# Shaping a nanobody against an ASCH domain protein

The target is an ASCH domain-containing protein from Lachnospiraceae, and the sequence used here may represent just one of its domains. The site combines one face of a helix with neighbouring strands and a loop.

Target sequence: MLSERYTVSLFGIDSKYYTNEYVAYLWEQSANSEYENSGIFVTALIDINRLVCGEIRGCVLGETAHVITSTRNPAEVQSEEEYYTAFINVVSEVRQRIGNPNMTLIIERVEFYFFTQP

Starting nanobody: QLQLVETGGGLVKPGGSLRLSCVVSGFNIKTFRMAWVRQAPGKELEWVSDIFQALGLTYYADSVKGRFTISTDNAKNTLYLQMSSLKPEDTAVYYCARVHPLSSDEYDYWGQGTQVTVSS

Predicted complex (target, then binder):
């Protein structure tokens, strides 16, 4: 099924304080609030990555990237626009709580398949 | 129903100011990139400015930078364009538009436009 994948990178955040677990907690709080408002739960896979962007070229983004990936399950949420809106609400709230770090957002069209256990 | 309605256009002398408003219904402007686009007589559409309020982003065309300010009032679901130091070349129909959420070079909803005329 056709869907979209959202990838956010938040740069230069103190990963000793903003651990994977703490960012997951912040995300879940915001996603729960969004779910209560819209009926859409914005899922996330959360990874903390080492950033190499080149101090030699004057990069000032820091040494880490918190990468958050969310994909609309089209069997659960049929509206692209509604999921997009829910995602923007969640990511903007979480980003604000983390101090509005530099951020990239990538949105990709994907083929989505979910294989459940028999 | 989605609806975008521009107001605030008019006749103004060079150096003057106007504020355009775009009242939006049917979606929350905070979560979308919203744009002002203008069309001078006999010319193609020209992007003027856009704002993505939820992410704190604003952008301006070089021709208006420093003279125009885009903003929103999220409680009224209204987009604004404050225009100052107006020039005859700013004469155009000004449109409020929503940038397509998944294709940033497309606009999926438009207002009807408001005429701005800058003339001695």
């Amino acid at each position: 099924m056709l869907s979209e994948r959202y990838t956010v990178s938040l740069f230069g955040i103190d990963s000793k304080y903003y651990t994977n677990e703490y960012v997951a907690y912040l995300w879940e709080q915001s996603a729960n609030s969004e779910y209560e408002n819209s009926g859409i739960f914005v899922t996330a896979l959360i990874d903390i990555n080492r950033l190499v962007c080149g101090e030699i070229r004057g990069c000032v983004l820091g040494e880490t990237a918190h990468v958050i990936t969310s994909t609309r399950n089209p069997a659960e949420v049929q509206s692209e626009e509604e999921y997009y809106t829910a995602f923007i609400n969640v990511v903007s709230e979480v980003r604000q709580r983390i101090g509005n770090p530099n951020m990239t957002l990538i949105i990709e069209r994907v083929e989505f398949y979910f294989f459940t256990q028999p | 129903q989605l609806q975008l309605v521009e107001t605030g256009g008019g006749l103004v002398k060079p150096g003057g100011s106007l504020r355009l408003s775009c009242v939006v219904s049917g979606f929350n402007i905070k979560t979308f990139r919203m744009a002002w686009v203008r069309q001078a007589p006999g010319k193609e559409l020209e992007w003027v400015s856009d704002i993505f309020q939820a992410l704190g982003l604003t952008y301006y065309a070089d021709s208006v930078k420093g003279r125009f300010t885009i903003s929103t009032d999220n409680a009224k679901n209204t987009l604004y364009l404050q225009m100052s130091s107006l020039k005859p070349e700013d004469t155009a129909v000004y449109y409020c538009a929503r940038v397509h959420p998944l294709s940033s070079d497309e606009y999926d909803y438009w207002g009807q436009g408001t005429q701005v005329t800058v003339s001695s």

All structures and outcomes here are computed predictions, with no affinity measurements behind them. Residues are numbered sequentially along each chain, without an antibody numbering scheme.

The nanobody starts with all three binding loops engaged. In CDR1, Thr31 and Phe32 sit against the target helix around Tyr84. In CDR2, Phe52 and Leu55 lie further along it, by target Ile88 and Ser92. CDR3 brings Arg98, Pro101 and Leu102 to the helix's acidic end and the adjoining strands. Each candidate is built from the best design so far, called the baseline, and compared with it.

## CDR1 and CDR3 along the helix

The first candidate makes the CDR1 substitution Phe32Tyr, and predicted affinity decreases. Phenylalanine rests against target Glu81 and Tyr84. Tyrosine keeps those contacts and adds hydrogen bonds to Glu81 and Thr85, so the contacts alone do not explain the decline.

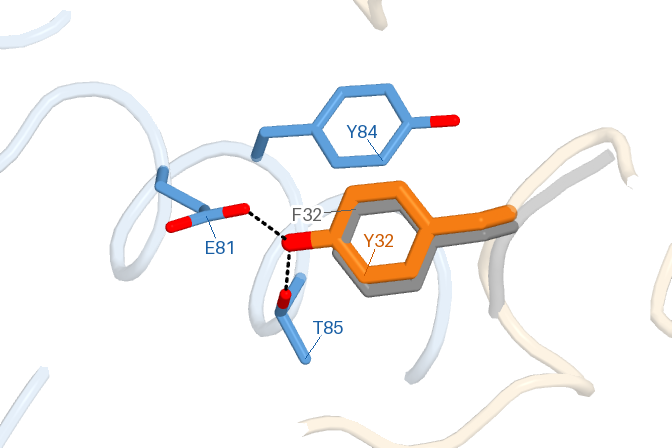
Phe32Tyr, with the old side chain in gray, the new one in orange, and target Glu81, Tyr84 and Thr85 in blue. The close-ups each come from a single predicted structure, whose polar contacts are dashed; the description keeps to bonds found in a majority of the models.

Thr31Ala + Leu55Val + Arg98Tyr + Pro101Leu alters all three loops and is predicted to be strongly deleterious. In the baseline, binder Thr31 touches target Thr85 and Ile88, while binder Arg98 forms a salt bridge with target Glu81. Alanine offers less surface and tyrosine lacks the positive charge. Either could matter, but the variant cannot be placed reliably on the target, and no substitution can be singled out.

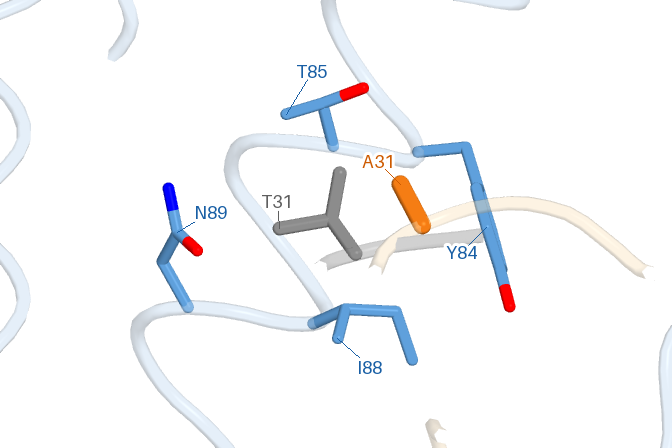
Thr31Ala beside target Tyr84, Thr85, Ile88 and Asn89.

With Leu55Lys + Arg98Asn + Pro101Ile + Leu102Tyr, predicted affinity decreases sharply. The modelled complex is too uncertain to read new contacts from. Chemically, the set removes the salt bridge, puts a charge where leucine met target Met103, and replaces a proline that leans on target Tyr84 and may hold CDR3 in shape.

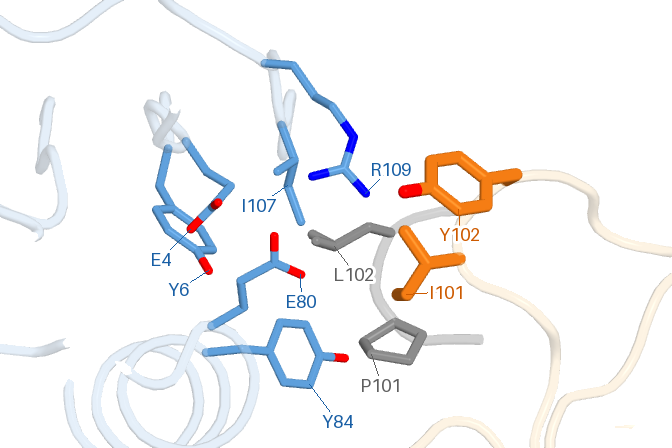
Leu102Tyr and Pro101Ile, overlaid on the baseline pose, near target Glu4, Glu80, Tyr84 and Ile107.

Next comes Thr31Met + Phe32Gln + Arg98Tyr + Pro101Phe, with a large decrease in predicted affinity. Every replaced residue contacts target Glu81 or Tyr84 in the baseline. No dependable binding arrangement emerges, plausibly because so much around that patch changes at once.

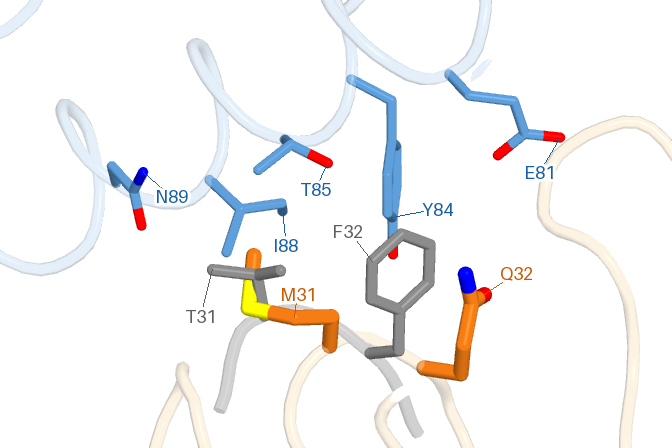
Thr31Met and Phe32Gln facing target Glu81, Tyr84, Thr85 and Ile88.

Thr31Arg + Phe32Asp + Leu55Gly + Arg98Val is also predicted to be highly deleterious, and its position on the target is unresolved. In the old arrangement, aspartate would put a negative charge near target Glu81 just as the compensating arginine disappears. Glycine would also give up leucine's side-chain contact with target Ser92 and Met103.

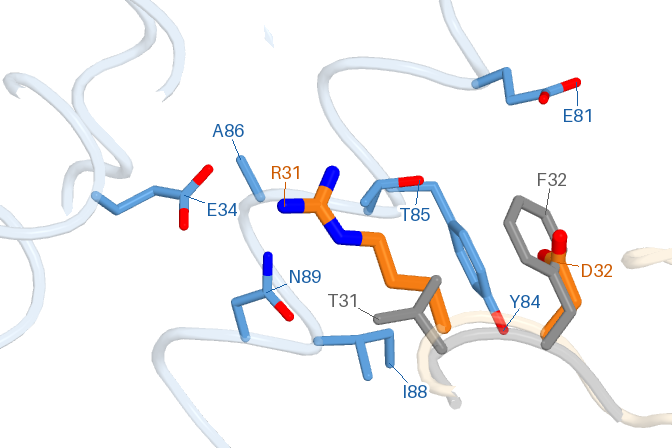
Thr31Arg and Phe32Asp, superimposed on the baseline pose, with target residues including Glu34, Glu81, Tyr84 and Ile88.

Leu102Tyr alone, in CDR3, decreases predicted affinity. Leucine lies among target Glu4, Glu80, Ile107 and Arg109. Tyrosine retains these neighbours, reaches target Tyr6 and Tyr84, and hydrogen-bonds to Tyr6 and the backbone of Glu80. One possible explanation is that the new bonds do not repay the cost of taking a hydroxyl out of water.

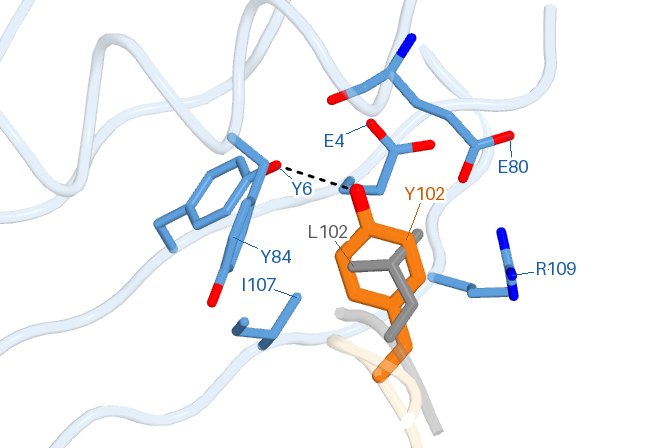
Leu102Tyr among target Glu4, Tyr6, Glu80, Tyr84, Ile107 and Arg109.

## Around target Tyr84 and Ile88

The CDR1 substitution Phe32Val is predicted to be strongly deleterious. Where the phenyl ring spans target Glu81 and Tyr84, the shorter valine only grazes Tyr84. As this is the sole change, it suggests that the ring's reach and flat surface are important here.

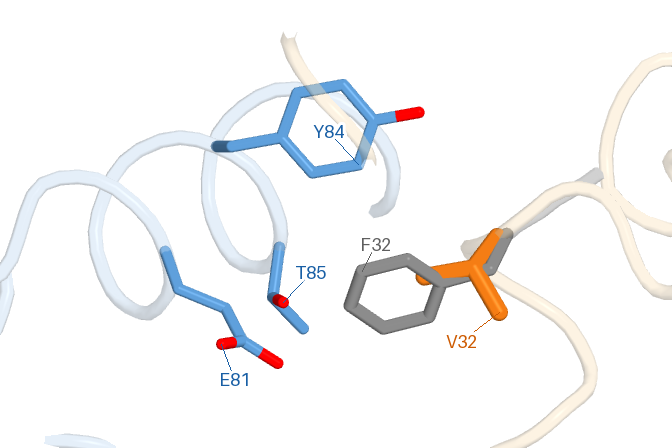
Phe32Val next to target Glu81, Tyr84 and Thr85.

For Phe32His + Phe52Ile, predicted affinity decreases steeply. Histidine offers target Tyr84 a smaller, more polar ring, and isoleucine removes the CDR2 ring that meets target Ile88. Without a trustworthy model of the complex, the new contacts are unknown, and the two effects cannot be separated.

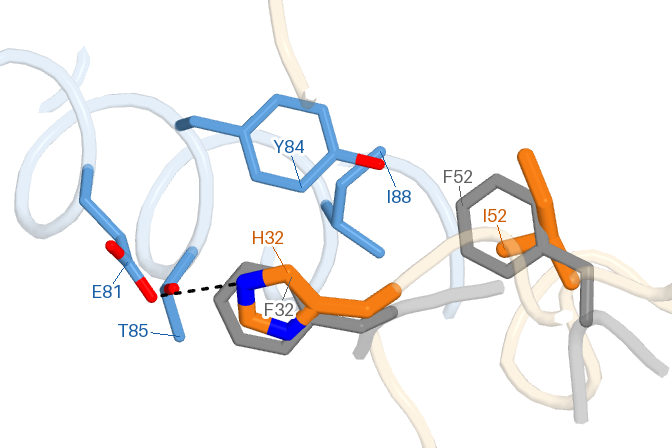
Phe32His and Phe52Ile with target Glu81, Tyr84, Thr85 and Ile88.

Thr31Met + Phe32Asn changes adjacent CDR1 residues and greatly decreases predicted affinity. A long side chain replaces the compact threonine beside target Thr85 and Ile88, and a small amide replaces the ring. The nanobody's placement is again uncertain, though the result fits a need for an aromatic residue at binder position 32.

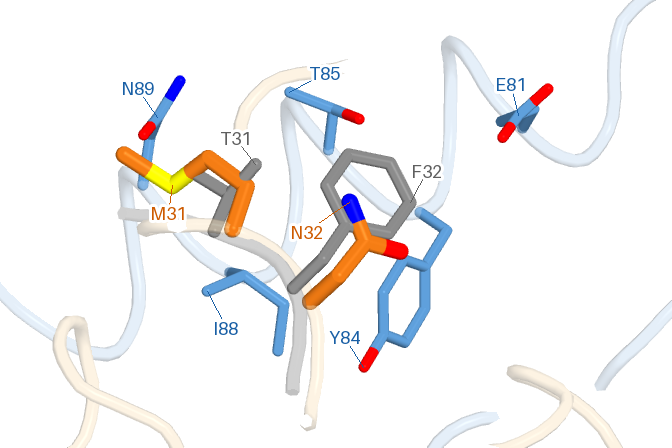
Thr31Met and Phe32Asn alongside target Glu81, Tyr84, Thr85 and Ile88.

Thr31Val + Leu102Phe pairs a CDR1 change with one in CDR3 and is predicted to be beneficial. Valine has nearly the shape of threonine, with a methyl in place of the hydroxyl. It preserves both the backbone hydrogen bond to target Tyr84 and the contacts with Thr85 and Ile88.

Phenylalanine stays against target Glu4, Glu80 and Ile107, loses Arg109 and gains Tyr84. Better nonpolar coverage of the helix is a reasonable inference, although neither substitution is tested alone. Both carry forward into the new baseline.

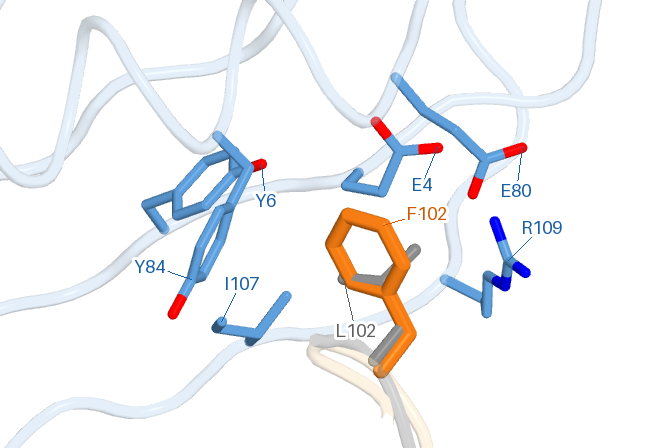
Leu102Phe amid target Glu4, Tyr6, Glu80, Tyr84, Ile107 and Arg109.

## The CDR2 side of the interface

Leu55Ser, in CDR2, brings a large decrease in predicted affinity. Leucine nestles against target Ser92 and Met103 and makes a backbone hydrogen bond with Arg95. With serine, no convincing complex is found. The small polar side chain probably cannot replace leucine's hydrophobic contact.

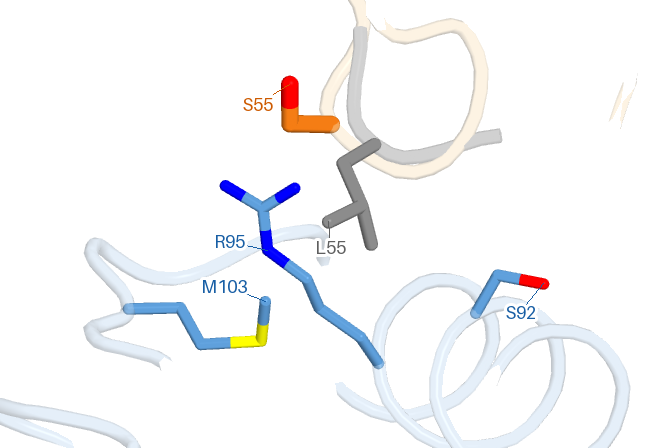
Leu55Ser, placed on the baseline pose, by target Ser92, Arg95 and Met103.

One residue along, Gly56Leu increases predicted affinity. Glycine makes no consistent contact with the target, whereas leucine reaches Asn100 in a target loop. The added side chain seems to extend the interface, and it may also restrict CDR2's flexibility. Leu56 joins Val31 and Phe102 in the baseline.

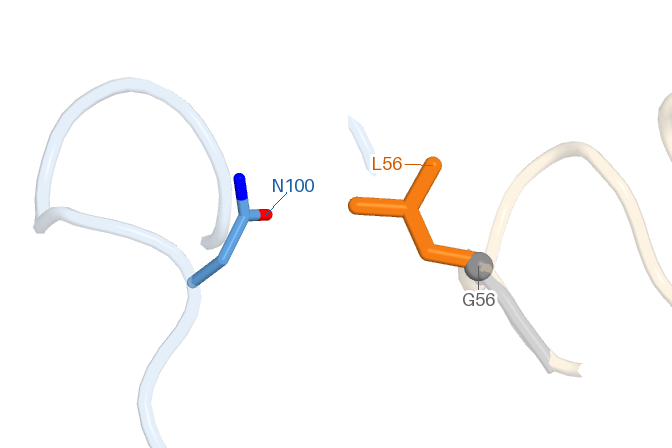
Gly56Leu beside target Asn100.

Lys30Thr + Phe52Ile + Leu56Ser + Phe102Tyr is predicted to be severely deleterious. Binder Lys30 only brushes target Asn89, but the other replaced residues sit against target Ile88, Asn100 and the patch around Ile107, respectively. The variant has no well-defined placement. Lost hydrophobic surface in CDR2 and the extra hydroxyl in CDR3 could both contribute.

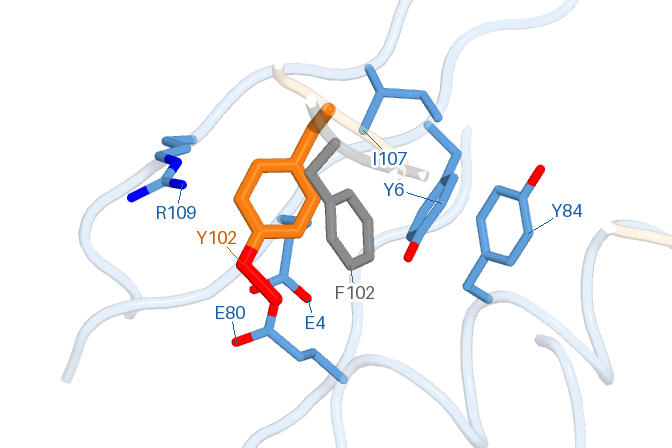
Phe102Tyr near target Glu4, Tyr6, Glu80, Tyr84 and Ile107.

## Where the three loops meet the target

With Pro101Val in CDR3, predicted affinity decreases. Valine touches target Tyr84 just as proline does, but contacts disappear elsewhere: binder Leu56 leaves target Asn100, and binder Phe102 leaves target Tyr84. Proline's constrained backbone may therefore help position other parts of the nanobody.

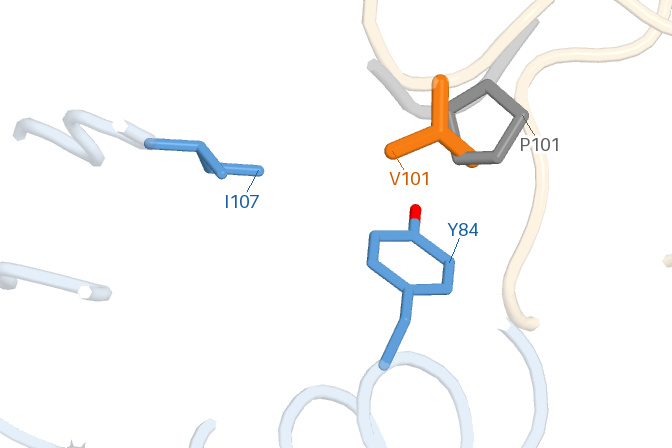
Pro101Val with target Tyr84 and Ile107.

Lys30Arg + Phe32Tyr + Phe52Trp + Ser103Arg spans all three loops, and predicted affinity increases. At binder position 30, arginine turns a marginal contact with target Asn89 into hydrogen bonds with Asn89 and Ser92. Binder Tyr32 stays against target Tyr84 and hydrogen-bonds to Glu81. The larger ring of binder Trp52 trades target Ile88 for Tyr84 and the strand residue Leu105. Binder position 103 has no persistent target contact before or after.

Phe32Tyr alone is unfavorable in the starting design, so it may either work differently here or be outweighed by its companions. All four substitutions enter the baseline together.

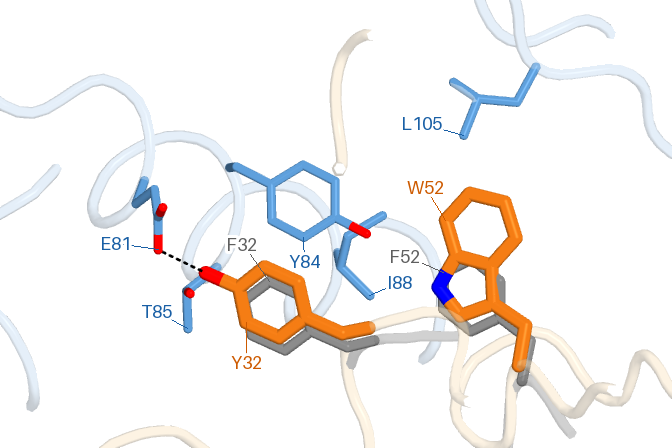
Phe32Tyr and Phe52Trp facing target Glu81, Tyr84, Thr85, Ile88 and Leu105.

Tyr32Val + Leu55Glu + Pro101Ala + Phe102Met sharply decreases predicted affinity. The set strips away rings that surround target Tyr84 and introduces a charge where leucine meets target Met103. Its binding geometry cannot be established, but the outcome agrees with the sensitivity of binder positions 32, 55 and 101 to single substitutions.

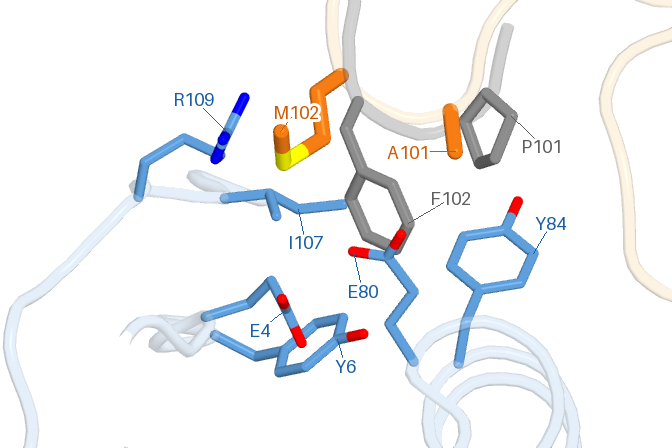
Phe102Met and Pro101Ala, overlaid on the baseline pose, near target Glu4, Glu80, Tyr84 and Ile107.

The candidate Arg30Thr + Tyr32Phe + Trp52Tyr + Leu55Trp is predicted to be strongly deleterious. Threonine loses the hydrogen bonds to target Asn89 and Ser92. Binder Phe32 still touches target Glu81 and Tyr84, but without the hydrogen bond. Binder Tyr52 exchanges packing against target Tyr84 and Leu105 for a hydrogen bond to Tyr84.

Binder Trp55 spreads across target Ile88, Val91, Ser92 and Met103, yet gives up the backbone hydrogen bond to Arg95. Its wider footprint apparently does not offset the combined losses.

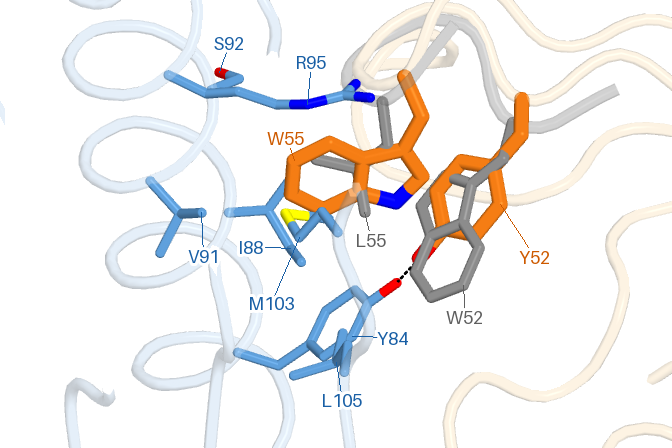
Leu55Trp and Trp52Tyr among target Tyr84, Ile88, Val91, Ser92, Arg95, Met103 and Leu105.

Tyr32Thr, in CDR1, is predicted to be deleterious. Threonine loses the hydrogen bond to target Glu81 and makes only glancing contact with Tyr84. As with valine, a short branched side chain appears unable to stand in for the ring.

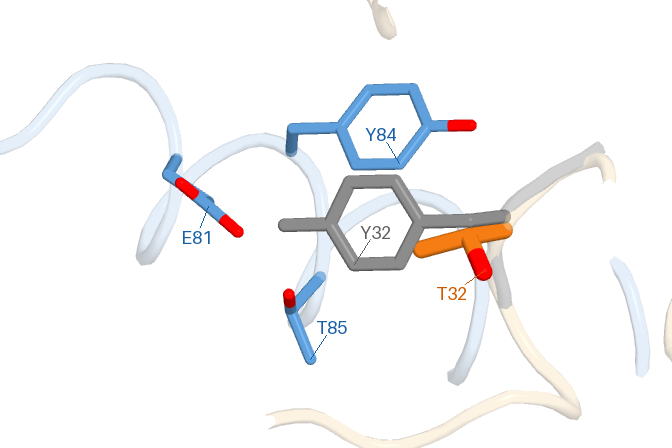
Tyr32Thr beside target Glu81, Tyr84 and Thr85.

## The whole interface

The best design overall carries Lys30Arg + Thr31Val + Phe32Tyr + Phe52Trp + Gly56Leu + Leu102Phe + Ser103Arg. Its predicted affinity is far higher than that of the starting nanobody, and its interface is modelled with confidence.

Final nanobody: QLQLVETGGGLVKPGGSLRLSCVVSGFNIRVYRMAWVRQAPGKELEWVSDIWQALLLTYYADSVKGRFTISTDNAKNTLYLQMSSLKPEDTAVYYCARVHPFRSDEYDYWGQGTQVTVSS

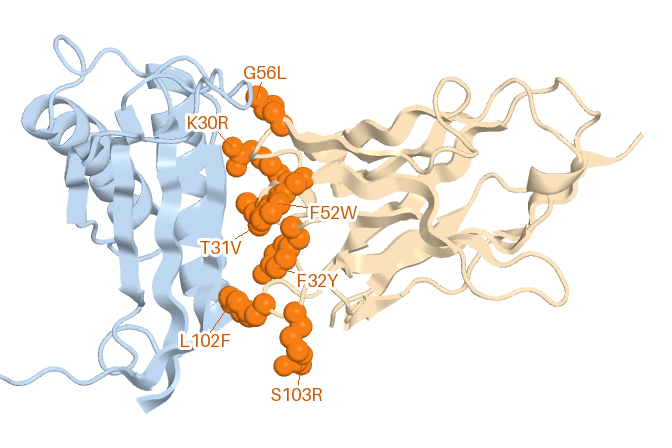
The final complex, with the target in pale blue, the binder in pale orange, and side chains that differ from the start as orange spheres.

The predictions favor a binder that surrounds target Tyr84 with rings: an aromatic residue at position 32, proline at 101, tryptophan at 52 and phenylalanine at 102. Compact Val31 and hydrogen-bonding Arg30 continue the interface along the helix. Support for Arg30, Val31, Trp52 and Phe102 comes only from combined substitutions, and tyrosine is not shown to be better than phenylalanine at 32.

In CDR2, the predictions favor leucine at both 55 and 56, facing target Met103 and Asn100. Binder Arg98 keeps its salt bridge to target Glu81 and looks worth preserving, though it is never changed alone. The like charge of binder Asp108 also sits near that glutamate, with untested consequences.

The changes to avoid, on these predictions, are short side chains at binder position 32, a small polar residue at 55, loss of the proline at 101 and tyrosine at 102. Extra hydrogen bonds do not by themselves promise higher predicted affinity at this site, where the favored designs keep their aromatic and hydrophobic contacts closely fitted to the helix.